# Fitting an antibody to a DUF2249 domain

How can a binder cover a patch of nonpolar side chains while also satisfying the charges around it? This site on a DUF2249 domain-containing protein from Pseudomonadota poses that problem: leucine, methionine and proline lie among glutamates, aspartates and arginines, spread over helices and loops. The binder is an antibody Fv.

The structures and binding outcomes here are all computed, with no affinity measurements behind them.

Target: MEGSDEILVDARGLAAPEPLERVMDALDTLGPGQTIRLLLHREPFPLYELLAERGYAHATHEDVEGNYVILIRSSHDPTAPPARE

Starting antibody: VH: QVQLVQSGAEVKKPGASVKVSCRASGYTSLNNATSWVRQAPGQGLEWMGWIIMSIGYTDYSQKLQGRVTMTTDTSTNTVYMELRTLQSDDTAVYYCARRLYKKTSSGKYKYKEVWGQGTTVTVSS VL: DVVMTQSPLSLPVTLGQPASISCRSSQSLQRYGGDAYLNWFQQGPGQSPRRLIYKVSNRDSGVPDRFSGSGSGTDFTLKISRVEAEDVGVYYCMQSEYSPYTFGGGTKVEIK

Numbering is sequential along each chain. Each design mutates the running best, initially the starting antibody, and is compared with it.

## Design 1

What happens when heavy-chain Tyr57, in CDR-H2, becomes Asn?

Prediction: Affinity is lower, and the mutation is dropped. Tyrosine packs against target Leu20, whereas asparagine only grazes Leu20 and Leu50. The small polar group probably covers this nonpolar surface less well in this setting.

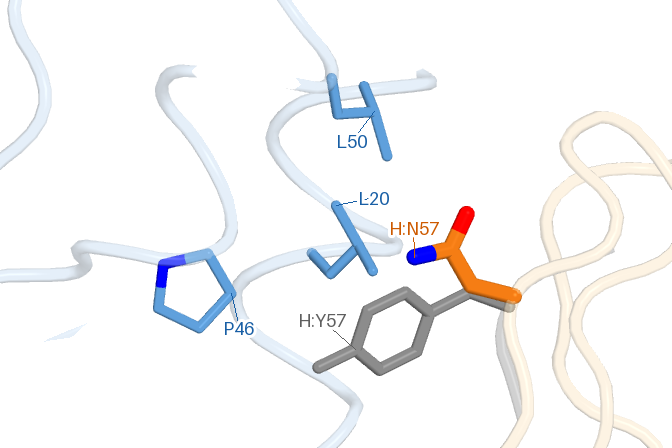
Heavy-chain Tyr57 to Asn near target Leu20, Pro46 and Leu50, with the old side chain gray, the new one orange and target residues blue. The close-ups each come from a single predicted structure, whose polar contacts are dashed; the text goes by what most predictions agree on, which may be fewer bonds.

## Design 2

How does heavy-chain Tyr101 to Arg, in CDR-H3, fare?

Prediction: Affinity is about the same, so tyrosine stays. It packs on target Glu18 and Glu21 and hydrogen-bonds to Glu21. Arginine forms salt bridges with Glu21 and Asp25 but approaches target Arg22, where repulsion may offset the gain.

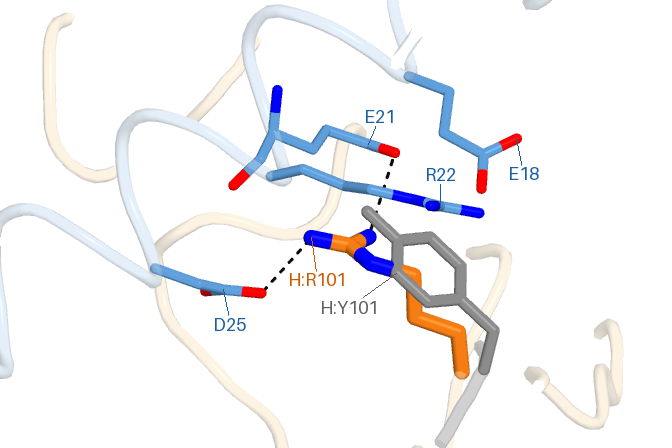
Heavy-chain Tyr101 to Arg beside target Glu18, Glu21, Arg22 and Asp25.

## Design 3

What follows from heavy-chain Asn31 to Tyr (CDR-H1) with light-chain Tyr37 to Phe (CDR-L1)?

Prediction: The model sees little difference, and neither is kept. Asn31 packs on target Met24 and hydrogen-bonds to Asp25 and Asp28. Tyrosine packs more broadly but loses the Asp25 bond, perhaps an even trade. Phe37 preserves the packing on target Gly13, Leu14 and Ala15.

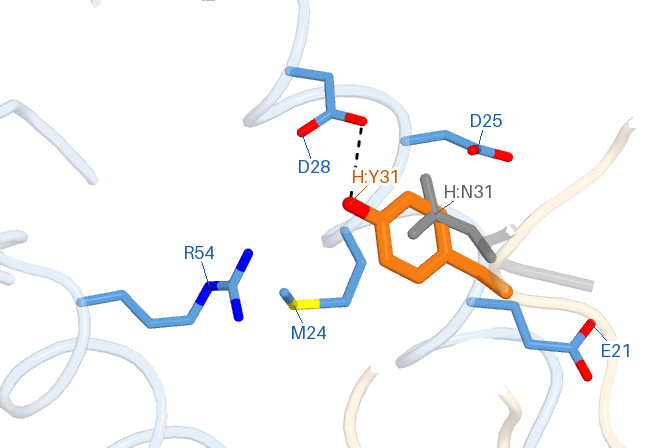
Heavy-chain Asn31 to Tyr with target Glu21, Met24, Asp25, Asp28 and Arg54.

## Design 4

What about heavy-chain Tyr57 to Phe with light-chain Tyr32 to Thr (CDR-L1)?

Prediction: Affinity hardly moves, and the running best stands. Phenylalanine still packs on target Leu20. Threonine gives up Tyr32's packing on target His41 and Arg42 and its hydrogen bond to Arg42, suggesting that these contacts are dispensable here. Heavy-chain Tyr101 also loses its bond to target Glu21.

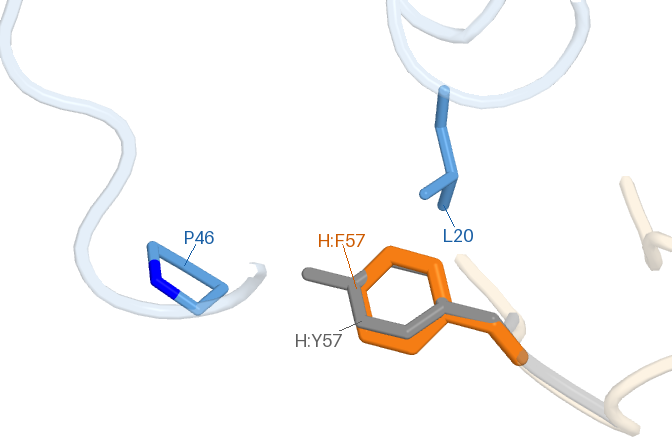
Heavy-chain Tyr57 to Phe beside target Leu20 and Pro46.

## Design 5

What is the effect of heavy-chain Tyr109 to His, in CDR-H3?

Prediction: The antibody is modelled to bind more weakly, so Tyr109 remains. Both rings pack on target Arg22, but heavy-chain Tyr101 loses its hydrogen bond to target Glu21. That loss also occurs harmlessly in design 4, so the contacts leave the decline unexplained. Tyrosine's larger ring may suit arginine better.

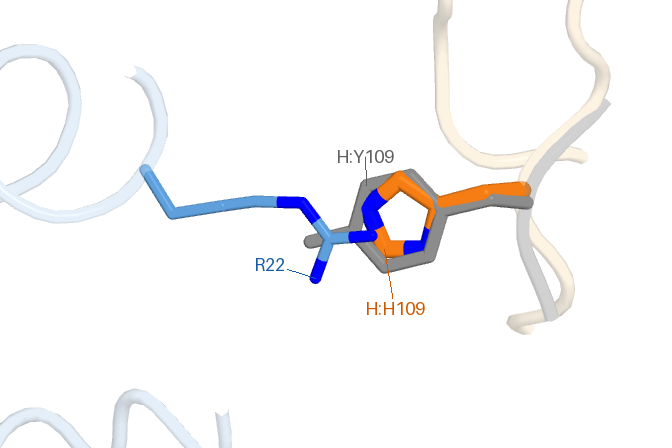
Heavy-chain Tyr109 to His next to target Arg22.

## Design 6

How do heavy-chain Ile55 to Gln (CDR-H2) and Tyr111 to Lys (CDR-H3) fare together?

Prediction: Binding is far less likely, by the model, and both are discarded. Ile55 normally packs on target Leu20, Met24, Leu50 and Arg54, while Tyr111 hydrogen-bonds to target Glu18 and Arg22. The variant cannot be placed reliably. Polarity on the nonpolar patch, or a positive charge near Arg22, could be responsible.

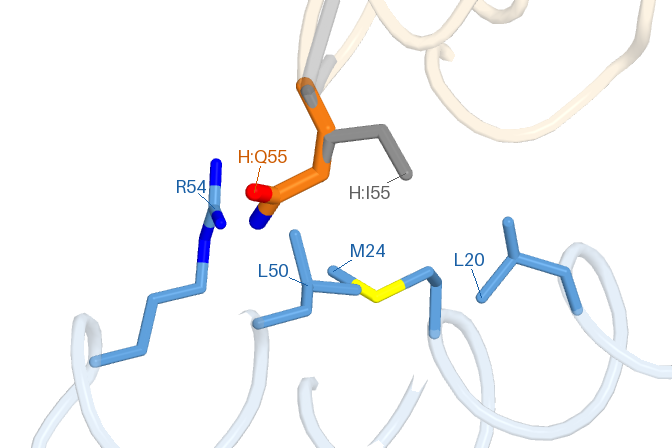
Heavy-chain Ile55 to Gln, laid onto the earlier design's pose, with target Leu20, Met24, Leu50 and Arg54.

## Design 7

What if heavy-chain Tyr57 and Tyr111 both become Phe?

Prediction: Affinity falls sharply, and the pair is rejected. Phe57 only brushes target Leu20 and Pro46. Phe111, lacking the hydroxyl that bonds to target Glu18 and Arg22, makes no lasting contact. Since design 4 tolerates Phe57, suspicion falls on position 111, although it is not tested alone.

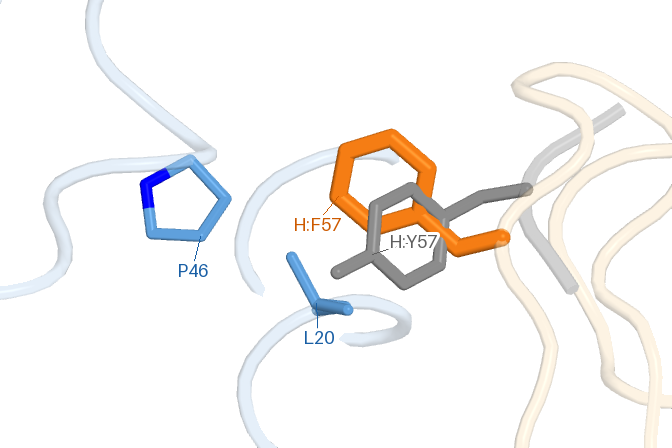
Heavy-chain Tyr57 to Phe near target Leu20 and Pro46.

## Design 8

What comes of heavy-chain Ile52 to Tyr (CDR-H2) with Tyr101 to Asp?

Prediction: The model rates binding as much less likely, and neither is retained. Ile52's packing on target Leu20 and Tyr101's contacts with target Glu18 and Glu21 give way to an uncertain arrangement. The bulky ring may crowd the helix, or aspartate may repel the glutamates; the two effects cannot be separated.

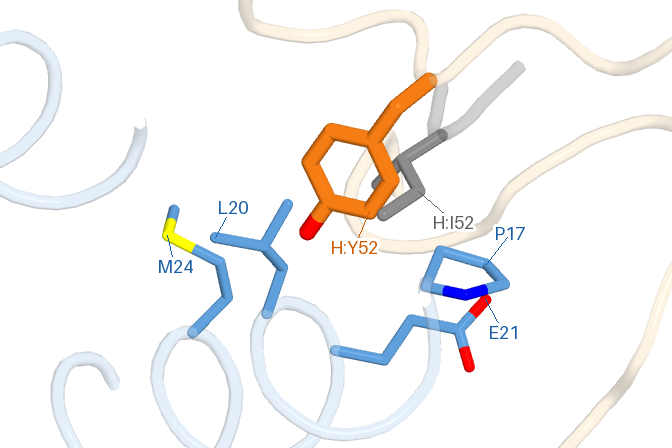
Heavy-chain Ile52 to Tyr among target Pro17, Leu20, Glu21 and Met24.

## Design 9

How does heavy-chain Arg99 to Lys, in CDR-H3, compare?

Prediction: Weaker binding is expected, so arginine stays. The charge is conserved, but the salt bridge moves from target Glu21 to Glu18. Arginine's longer reach and flat guanidinium group may pair better with Glu21.

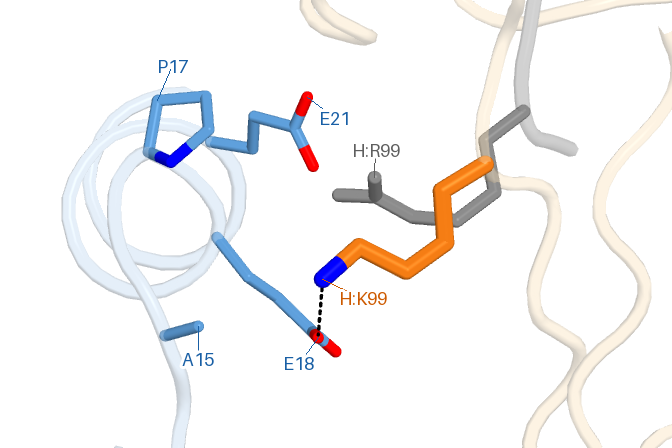
Heavy-chain Arg99 to Lys with target Ala15, Pro17, Glu18 and Glu21.

## Design 10

What does light-chain Tyr101 to Trp, in CDR-L3, do?

Prediction: Affinity is higher, and this becomes the running best. Tyrosine's hydrogen bond to the backbone of target Ala16 is replaced by tryptophan packing on Pro17, whose ring suits a broad aromatic face. Indirect gains may contribute too: heavy-chain Ser29 and Asn31 hydrogen-bond to target Asp25 and the Met24 backbone, respectively, and light-chain Lys55 forms a salt bridge with target Glu18.

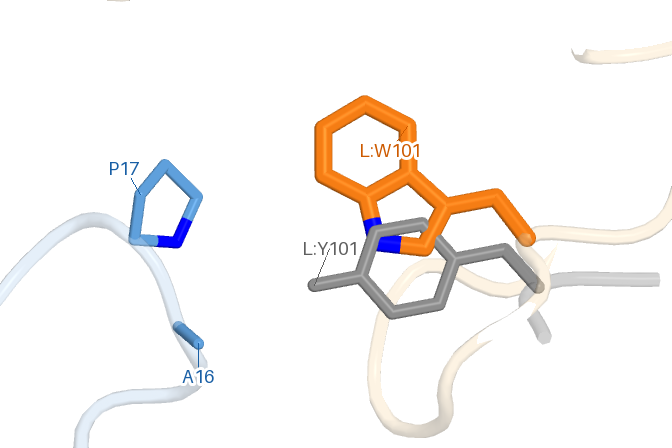
Light-chain Tyr101 to Trp beside target Ala16 and Pro17.

## Design 11

What results from heavy-chain Trp50 to Arg (CDR-H2) with light-chain Tyr32 to Val?

Prediction: This pair is modelled to bind far more weakly and is dropped. Arg50 still touches target Pro17, but puts a charge where an aromatic face was. Val32 retains only packing on target Arg42, and light-chain Tyr37 and Lys55 lose their bonds to target Glu18. Design 4 tolerates a small residue at light-chain 32, making Arg50 the likelier, though unproven, cause.

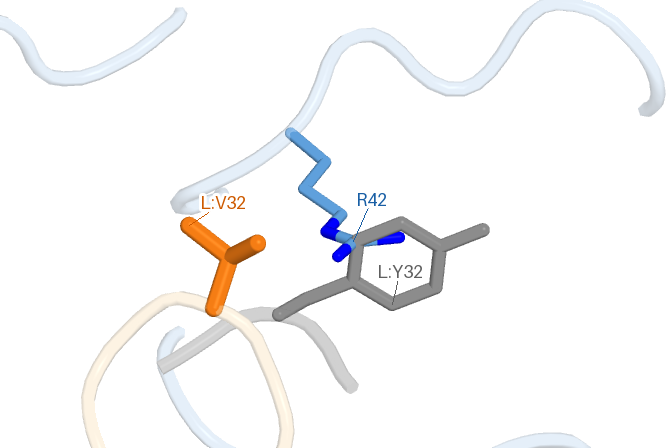
Light-chain Tyr32 to Val near target Arg42, with the old binder laid onto the new pose.

## Design 12

What happens with heavy-chain Tyr101 to Glu?

Prediction: Affinity is essentially unchanged, and the mutation is not kept. Glutamate abandons tyrosine's contacts with target Glu21 and only skims Arg22. Heavy-chain Arg99 gains a salt bridge to target Glu18, perhaps compensating as Tyr111 loses hold of that residue. Position 101 can apparently accommodate either charge.

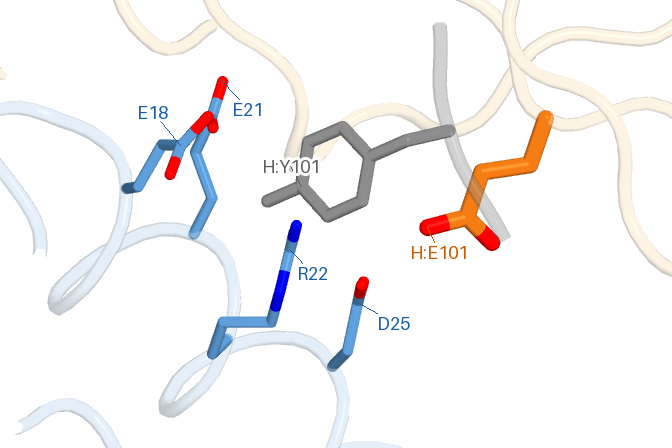
Heavy-chain Tyr101 to Glu with target Glu18, Glu21, Arg22 and Asp25.

## Design 13

How does heavy-chain Met53 to Pro (CDR-H2) combine with Tyr101 to Arg?

Prediction: Tighter binding is expected, and both mutations enter the running best. Arginine again trades tyrosine's contacts for salt bridges to target Glu21 and Asp25, close to Arg22. Neither residue at 53 holds a contact with the target, though proline may stiffen the loop. Arginine alone makes no difference in design 2, but light-chain Trp101 is now present too, so the credit cannot be assigned.

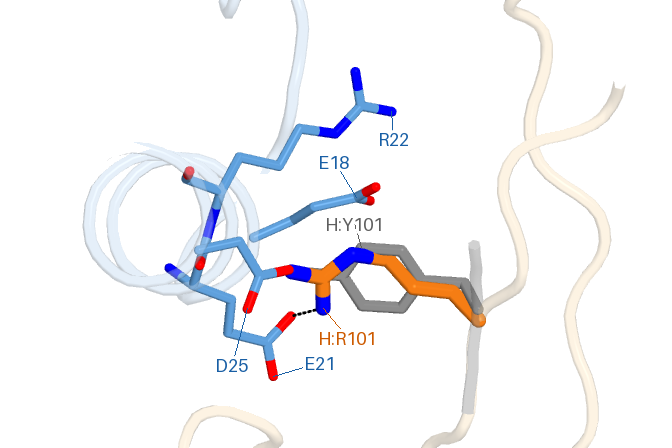
Heavy-chain Tyr101 to Arg among target Glu18, Glu21, Arg22 and Asp25.

## Design 14

What about heavy-chain Thr34 to Val (CDR-H1) and Tyr57 to Asn, together with light-chain Tyr37 to Asn and Ser96 to Asp (CDR-L3)?

Prediction: The model finds binding more likely, and all four are carried forward. Asn37 keeps packing on target Ala15 and shifts tyrosine's backbone hydrogen bond from Ala15 to Gly13. Asp96 packs on Ala15, which serine only grazes. Heavy-chain Arg101 adds a salt bridge to target Glu18, while position 34 stays out of contact.

Asn57 keeps target Leu20 but gives up Pro46 and Leu50, and light-chain Trp101 no longer packs on target Pro17. Because Asn57 alone is unfavorable in design 1, its cost may be outweighed or depend on its surroundings. No single mutation can claim the gain.

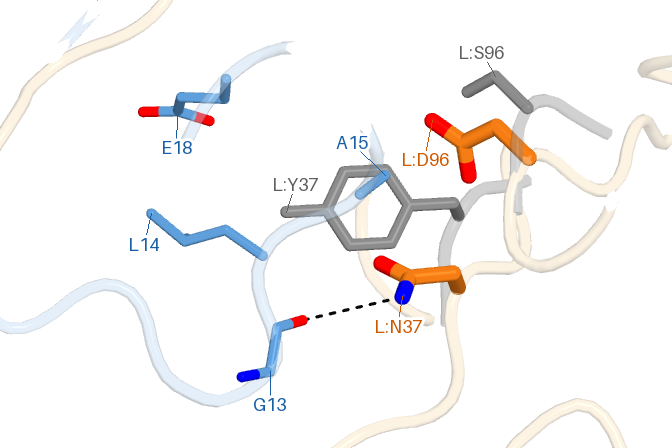
Light-chain Tyr37 to Asn and Ser96 to Asp with target Gly13, Leu14, Ala15 and Glu18.

## Design 15

What is the effect of heavy-chain Asn32 to His, in CDR-H1?

Prediction: Affinity stays roughly level, so asparagine remains. Either side chain merely brushes target Glu21. Heavy-chain Ile52 and Ile55 gain packing on target Glu21 and Arg54, respectively, perhaps balancing Arg101's lost contacts with Glu18.

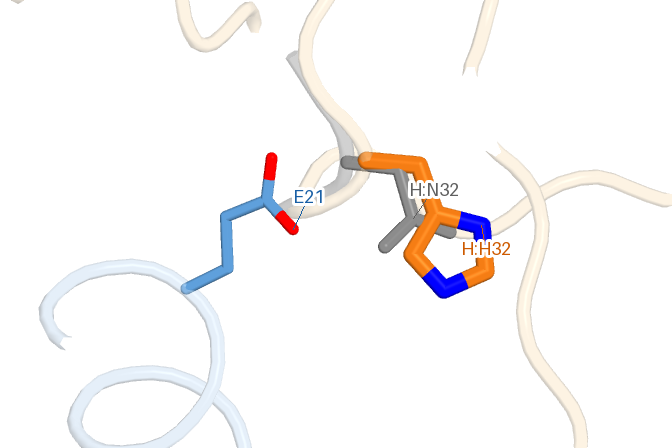
Heavy-chain Asn32 to His beside target Glu21.

## What this target wants

Design 14 is the best overall, with a confidently modelled interface and much higher predicted affinity than the start. It carries heavy-chain Val34, Pro53, Asn57 and Arg101, and light-chain Asn37, Asp96 and Trp101.

Final antibody: VH: QVQLVQSGAEVKKPGASVKVSCRASGYTSLNNAVSWVRQAPGQGLEWMGWIIPSIGNTDYSQKLQGRVTMTTDTSTNTVYMELRTLQSDDTAVYYCARRLRKKTSSGKYKYKEVWGQGTTVTVSS VL: DVVMTQSPLSLPVTLGQPASISCRSSQSLQRYGGDANLNWFQQGPGQSPRRLIYKVSNRDSGVPDRFSGSGSGTDFTLKISRVEAEDVGVYYCMQDEYSPWTFGGGTKVEIK

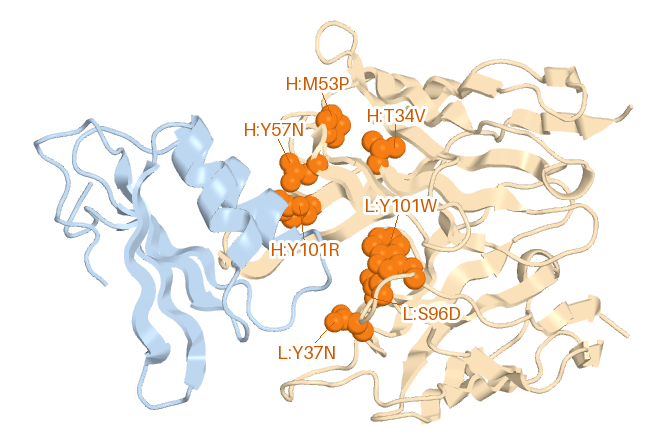
The final complex, with the target pale blue, the binder pale orange and side chains that differ from the start as orange spheres.

The predictions favor nonpolar cover for target Pro17, Leu20 and Met24, supplied by heavy-chain Trp50, Ile52 and Ile55. Around the target's charges, they favor heavy-chain Tyr109 against Arg22, Tyr111's hydroxyl between Glu18 and Arg22, and arginine over lysine at 99. Heavy-chain Asn31 offers hydrogen bonds to target Asp25 and Asp28, while Arg101 reaches Glu18, Glu21 and Asp25, although that position accepts varied chemistry.

On the light chain, the predictions favor tryptophan at 101 and, as part of a combination, small polar residues at 37 and 96 against the target loop around Ala15.

They argue against histidine at heavy-chain 109 and against introducing Asn57 alone. With less certainty, since these mutations come in pairs, they also argue against removing the Tyr111 hydroxyl or putting charge, bulk or polarity at heavy-chain 50, 52 and 55, respectively.